Shaping a nanobody against a Micromonas protein-tyrosine-phosphatase

An arginine stands out on one strand of our target, a protein-tyrosine-phosphatase from Micromonas. Its side chain offers a binder both a positive tip and a stalk of hydrocarbon. Nearby lie a proline, two phenylalanines, a second arginine, a helix and glycine-containing loops.

The target sequence, possibly one domain of the protein: MTDYHAEGVKLLALQDQPGPGSIYEDVSPIFRLPNGGTFFIGNIRAASNKATLQANGITHVINAQDPDTQNFFEDDESFTYLRFPIAHWWRSKEDMNSHVGVRRYFAPLFAFVEKALRAGKNVMVHCLAGAHRAGTSGVALAMYYLRLSAIQGTMFVKERRPIVDPIGSFPELLKRLDAALQDLKKINALVAKEKLAKAKAETAA

The starting nanobody: QVQLQESGGGLVQPGGSLRLSCAASGSLSGILTMGWYRQPPGKQREWVATITRNGNTYYADSVKGRFAISRDNAKNTVYLQMNDLKPEDTAVYYCNALDERGNSWGQGTQVTVSS

The two are predicted to dock like this:
């Protein structure tokens, strides 16, 4: 069983070492919506530093750590929080073996980010190092909003934050999300065809 | 990369005002935020103000109510209006732009507030 906290501690220690070739930023921009806000992935140092959040225009924070971890500015009305403890996805009350269950599991994350980005607000997901738990959350968001496969989404996010690495059970979670998003695409295409056919029949009558 | 050129620094008495300008050139379409940082003598660089792509503005607590950041998209220029200047505002001021590749910095402009 992967101890994501312990792996994050190792990576965060590397981010603290100055020197040539350091590529570990506290916070990284990943994607933006046209005419909308920007989505970021960050570590605990970014999440605990109000000036860093403000310098990046971040007002919406997703904590991907375990549920008992601190939200540093939760009492500040300038910040809006969501908890998404992704390491324990297998404990979800949703049926994670079904496409609908997987989509329902991710729905709060996707809705929180969509509402903020469409309002022109910037959003950050974080964990300890911004690599495994927050990284996987970011890959899921890239898959959903940019219509990418699990592989494409992982590559897209790693290009922008190289330490992102869905390890442990996260590859299986992303595989299930990929399948669930493909199923949704098929359903949406069928609904659109039925609506078009109904509209044509009504016009011809 | 984005190239940034600051101007408008100088010597001013306490209580005075200055307006800093930052002209941006190069690959501008990917800019997500622009802003100002400052490095006081003997101290680390600290954040001052940010303006996002969508026009939202944010300020460090030490400058709120005294400084105002703005942008002229037609000129690709960001401004920092600094009012009620204090000796502790003395610093080299750096323009900053963030894009998907990271941060770009200007050369800096000196602001000195003599007591």

Every structure here is a prediction, and every statement about binding comes from scoring those predicted interfaces, with nothing measured. Numbering runs sequentially along each chain and follows no antibody scheme.

At the outset, the nanobody's Leu32 rests on target Pro29 and Arg32, the strand arginine, while its Leu98 lies against Pro29 and Phe40. Framework Trp47 covers the target helix at Ala51, Gln54 and Ala55, and CDR2 reaches the neighboring loops. Substitutions always refer to the nanobody. Each mutant is compared with the baseline, the best design so far.

We begin with p.Thr33Ser in CDR1, which is predicted to be very harmful. Thr33 only grazes target Ala55 and Asn56, yet removing its methyl group leaves no reliable binding pose. Such light contact does not explain so large an effect.

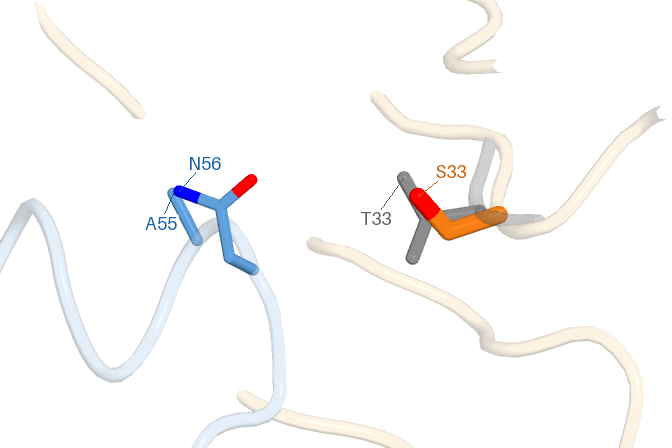
The p.Thr33Ser site, with the old side chain in gray, the new one in orange and target Ala55 and Asn56 in blue. These views use one predicted model apiece and draw its polar contacts as dashes; only those that persist from model to model count as bonds in the text.

The double mutant p.Thr33Val + p.Leu98Ile is computed to be unfavorable. Valine replaces the threonine hydroxyl with a methyl, and isoleucine moves the branch of the CDR3 side chain that meets target Pro29 and Phe40. The pose becomes uncertain, and either change could be responsible.

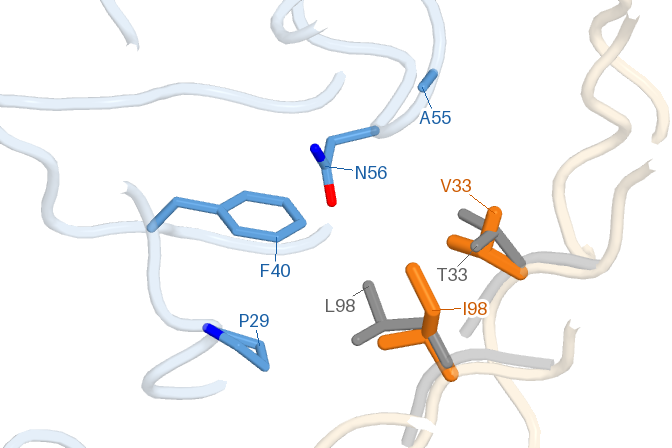
The p.Thr33Val + p.Leu98Ile mutant laid onto the baseline pose, with target Pro29, Phe40, Ala55 and Asn56.

With p.Asn54His in CDR2, computed binding goes down sharply. Asn54 sits against target Gly120, whereas the histidine mutant cannot be placed with confidence. A glycine-rich surface exposes mostly backbone, which may suit a compact amide better than a ring.

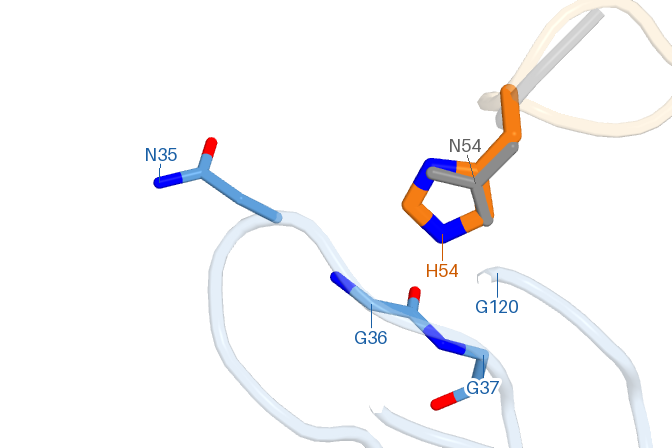
The p.Asn54His mutant laid onto the baseline pose, with target Asn35, Gly36, Gly37 and Gly120.

Back in CDR1, p.Ser29Tyr is computed to be strongly unfavorable. Ser29 just brushes target Arg32, and no dependable pose emerges with tyrosine. The bulky ring might disturb the loop, but the contacts offer no clear cause.

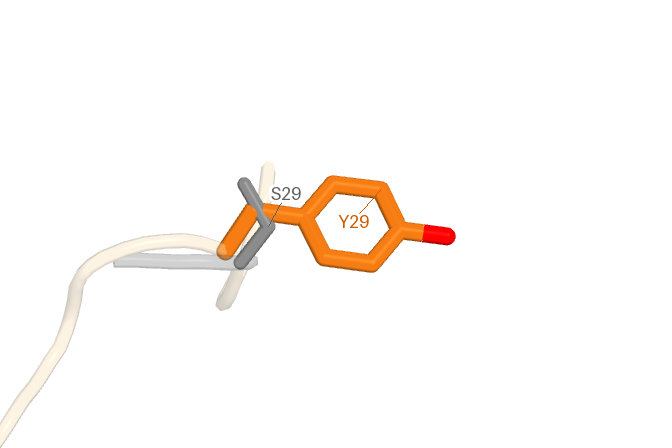
The p.Ser29Tyr site, with no target residue close enough to be drawn.

Next, p.Arg53Tyr + p.Leu98Phe is predicted to be very harmful. In the baseline, CDR2 Arg53 leans on target Arg32 despite their like charges, and Leu98 fits against Pro29 and Phe40. With rings at both positions the model finds no convincing arrangement, and we cannot separate their effects.

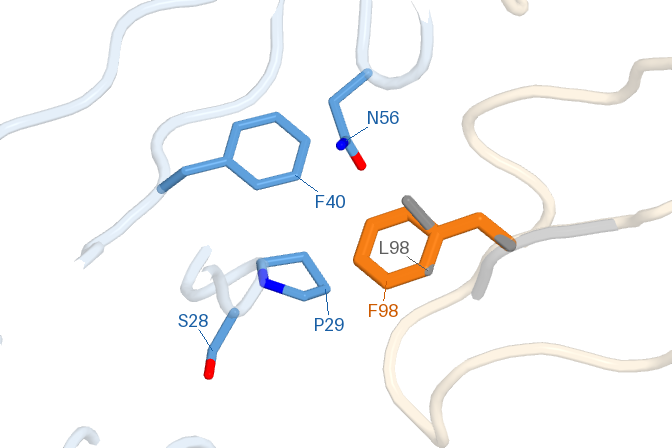
The p.Leu98Phe substitution, with the mutant laid onto the baseline pose beside target Ser28, Pro29, Phe40 and Asn56.

Computed binding goes down with p.Asn56Ala. This CDR2 asparagine hydrogen-bonds to the backbone of target Gly120. Alanine has no polar side chain to do the same, and the pose loses its certainty, suggesting that the bond helps anchor the loop.

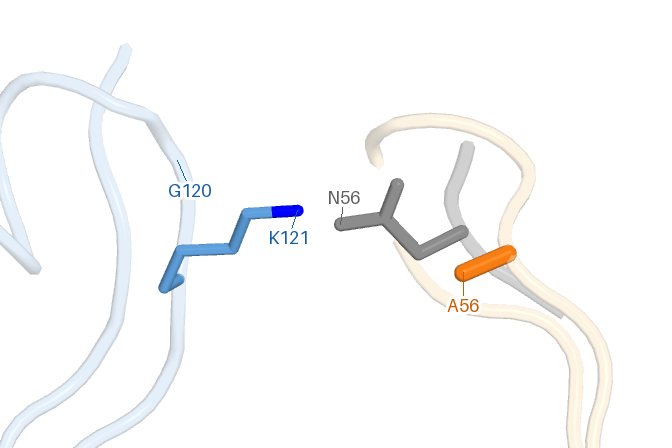
The p.Asn56Ala site beside target Gly120 and Lys121.

The CDR2 pair p.Thr52Gly + p.Asn54Pro is computed to be highly unfavorable. Thr52 lightly touches target Gly57 and Asn122, and Asn54 meets Gly120, but the mutant has no trustworthy pose. Glycine loosens a backbone and proline restricts it, so either could reshape the loop.

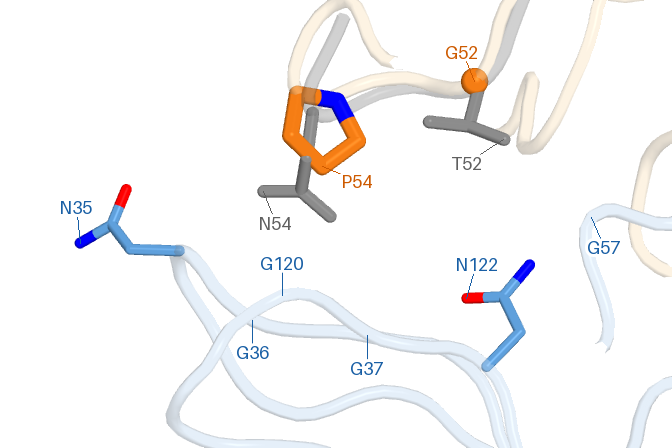
The p.Thr52Gly + p.Asn54Pro mutant laid onto the baseline pose, with target Asn35, Gly36, Gly37, Gly57, Gly120 and Asn122.

In CDR1, p.Gly30Ser is predicted to be helpful. Neither residue makes lasting contact with the target, so the interface does not explain the gain. Serine may steady the loop by limiting its backbone freedom. Ser30 joins the baseline.

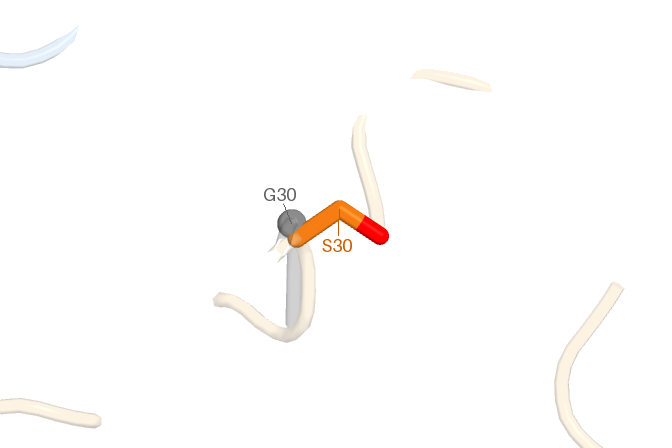
The p.Gly30Ser site, with no target residue near enough to be shown.

For p.Asn54Leu + p.Tyr58Ser, computed binding goes down steeply. Leucine removes the amide beside target Gly120, while serine removes the CDR2 ring that spans target Gln54, Gly57 and Thr59. No reliable pose remains. Both losses are plausible causes, although every replacement tried for Asn54 accompanies a large drop.

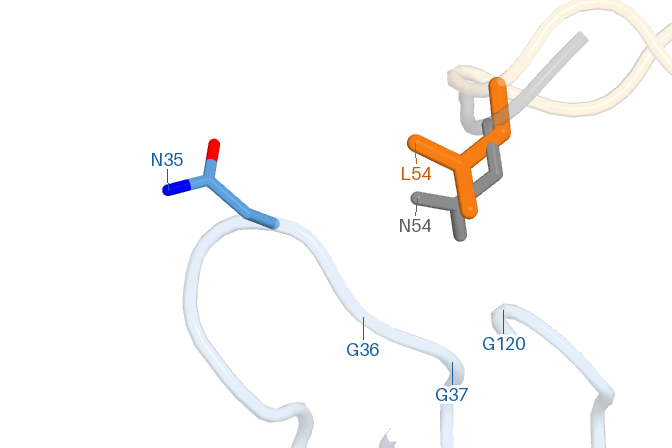
The p.Asn54Leu substitution beside target Asn35, Gly36, Gly37 and Gly120.

The combination p.Thr33Ser + p.Glu100Phe is computed to be strongly favorable. In CDR3, Glu100 forms a salt bridge with target Arg160. Phe100 gives that up and instead lies across target Pro29, Ile30, Phe31, Arg32 and Arg160. Ser33, meanwhile, keeps none of the faint contacts of threonine.

Burying a ring against this strand may be worth more than a salt bridge that competes with water. That is an inference, since the substitutions arrive together and p.Thr33Ser was previously tested without Ser30. Both enter the baseline.

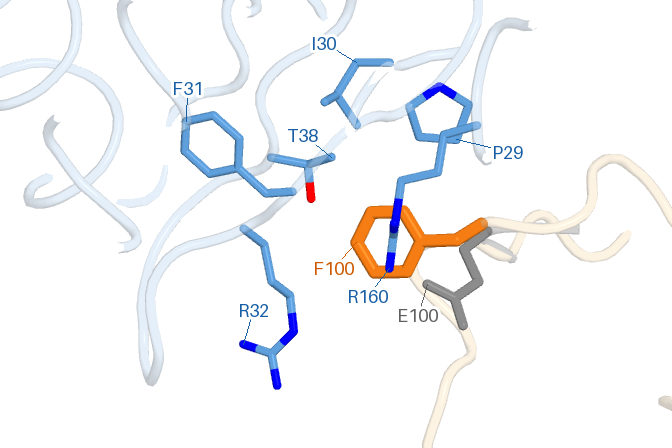
The p.Glu100Phe substitution among target Pro29, Ile30, Phe31, Arg32, Thr38 and Arg160.

Returning to CDR2, p.Thr52Asn is predicted to be harmful. Asparagine skims target Gly57 and Asn122 just as threonine does, but its neighbors change. Nanobody Asn56 loses its hydrogen bond to Gly120, and Tyr58 loses contact with target Gln54. Thr52 therefore seems to matter by positioning the loop.

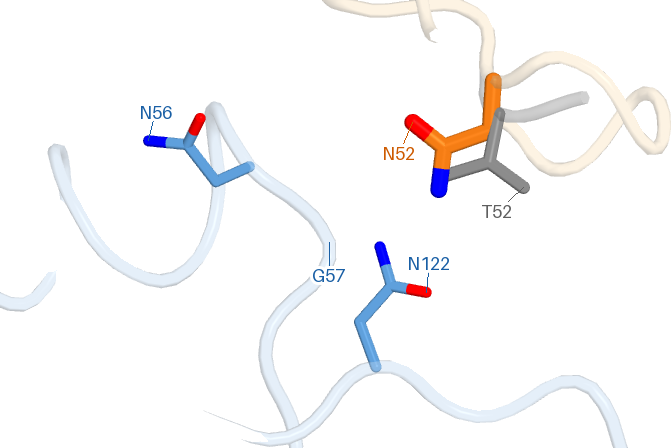
The p.Thr52Asn site beside target Asn56, Gly57 and Asn122.

With p.Arg53Ile, computed binding goes up. Isoleucine still rests on target Arg32 but carries no positive charge, which probably relieves repulsion. Nanobody Asn54 also gains a hydrogen bond to the backbone of target Gly36. The earlier mutant containing Tyr53 removed the charge too, but it differed in shape and also altered Leu98. Ile53 is carried forward.

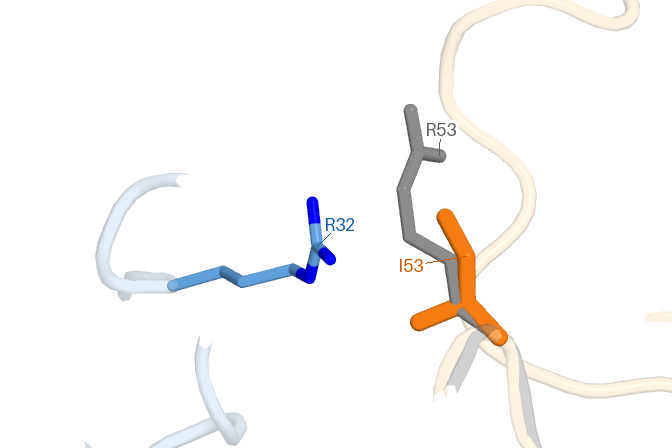
The p.Arg53Ile site beside target Arg32.

The mutant p.Ile53Arg + p.Phe100Gly is computed to be very unfavorable. It restores the positive charge near target Arg32 and strips away the ring covering Pro29, Ile30 and Phe31, leaving the pose unresolved. The previous baseline holds a pose with Arg53 and differs from this mutant only at position 100, which points to a major role for the phenylalanine.

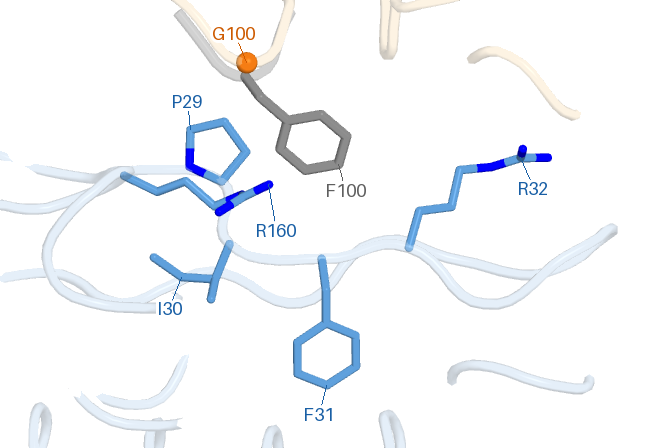
The p.Phe100Gly substitution, with the mutant laid onto the baseline pose beside target Pro29, Ile30, Phe31, Arg32 and Arg160.

In CDR2, p.Thr50Val is predicted to be harmful. Valine keeps the contact with target Ala55 but lacks the hydroxyl that bonds to its backbone. Further along the loop, Ile53 shifts from target Arg32 to Gly36. Asn54 no longer packs against Gly120, and trades its bond to Gly36 for backbone bonds to Asn35 and Gly120. These new contacts apparently fail to make up for the lost anchor.

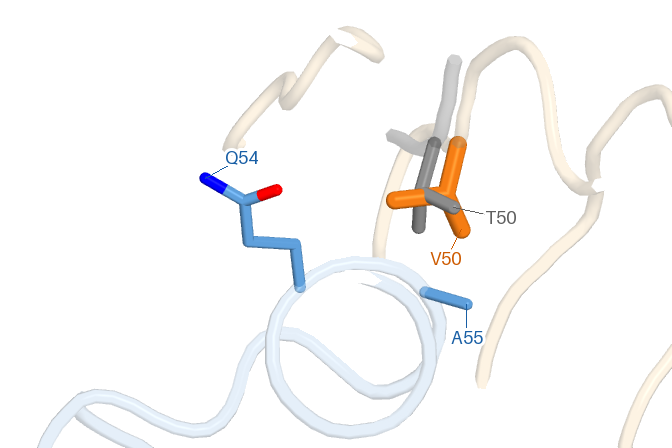
The p.Thr50Val site beside target Gln54 and Ala55.

In CDR1, p.Ser33Arg is predicted to be harmless, with essentially no change in binding. Ser33 scarcely reaches target Ala55, whereas arginine hydrogen-bonds to that residue's backbone and both bonds to and presses against target Asn56. However, nanobody Tyr58 loses contact with Thr59. That loss, or the cost of immobilizing a long side chain, may cancel the gain. The baseline keeps Ser33.

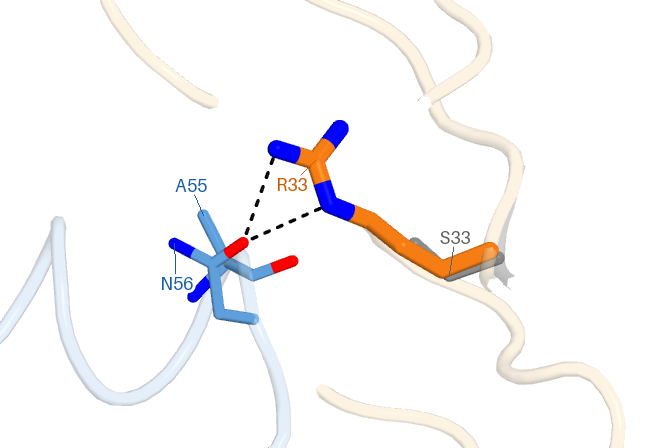
The p.Ser33Arg site beside target Ala55 and Asn56.

The best design overall carries p.Gly30Ser + p.Thr33Ser + p.Arg53Ile + p.Glu100Phe. Its computed binding is far above that of the starting nanobody, and its interface is modelled with confidence.

Its sequence: QVQLQESGGGLVQPGGSLRLSCAASGSLSSILSMGWYRQPPGKQREWVATITINGNTYYADSVKGRFAISRDNAKNTVYLQMNDLKPEDTAVYYCNALDFRGNSWGQGTQVTVSS

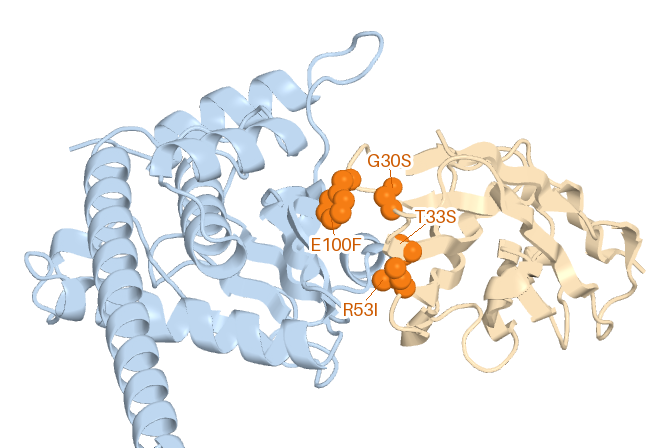
The whole final complex, with the target in pale blue, the nanobody in pale orange and side chains that differ from the start as orange spheres.

What does this target want from a binder? The predictions favor nonpolar cover over the strand from target Pro29 to Arg32 and the adjacent Phe40. In the nanobody, that means an aromatic ring at position 100, leucines at 32 and 98, and an uncharged aliphatic residue at 53. Along the target helix and the loop after it, the modelled interface relies on the broad rings of Trp47 and Tyr58.

Where the target exposes backbone, the predictions favor compact polar side chains: Thr50 for Ala55, Asn54 for Gly36 and Asn56 for Gly120. Thr52 and Ser30 appear to help indirectly, while the preference at position 33 seems to depend on the rest of the design. The models argue against positive charge facing target Arg32, bulky rings at nanobody positions 29 and 54, an empty position 100, and removal of the CDR2 hydrogen-bonding groups.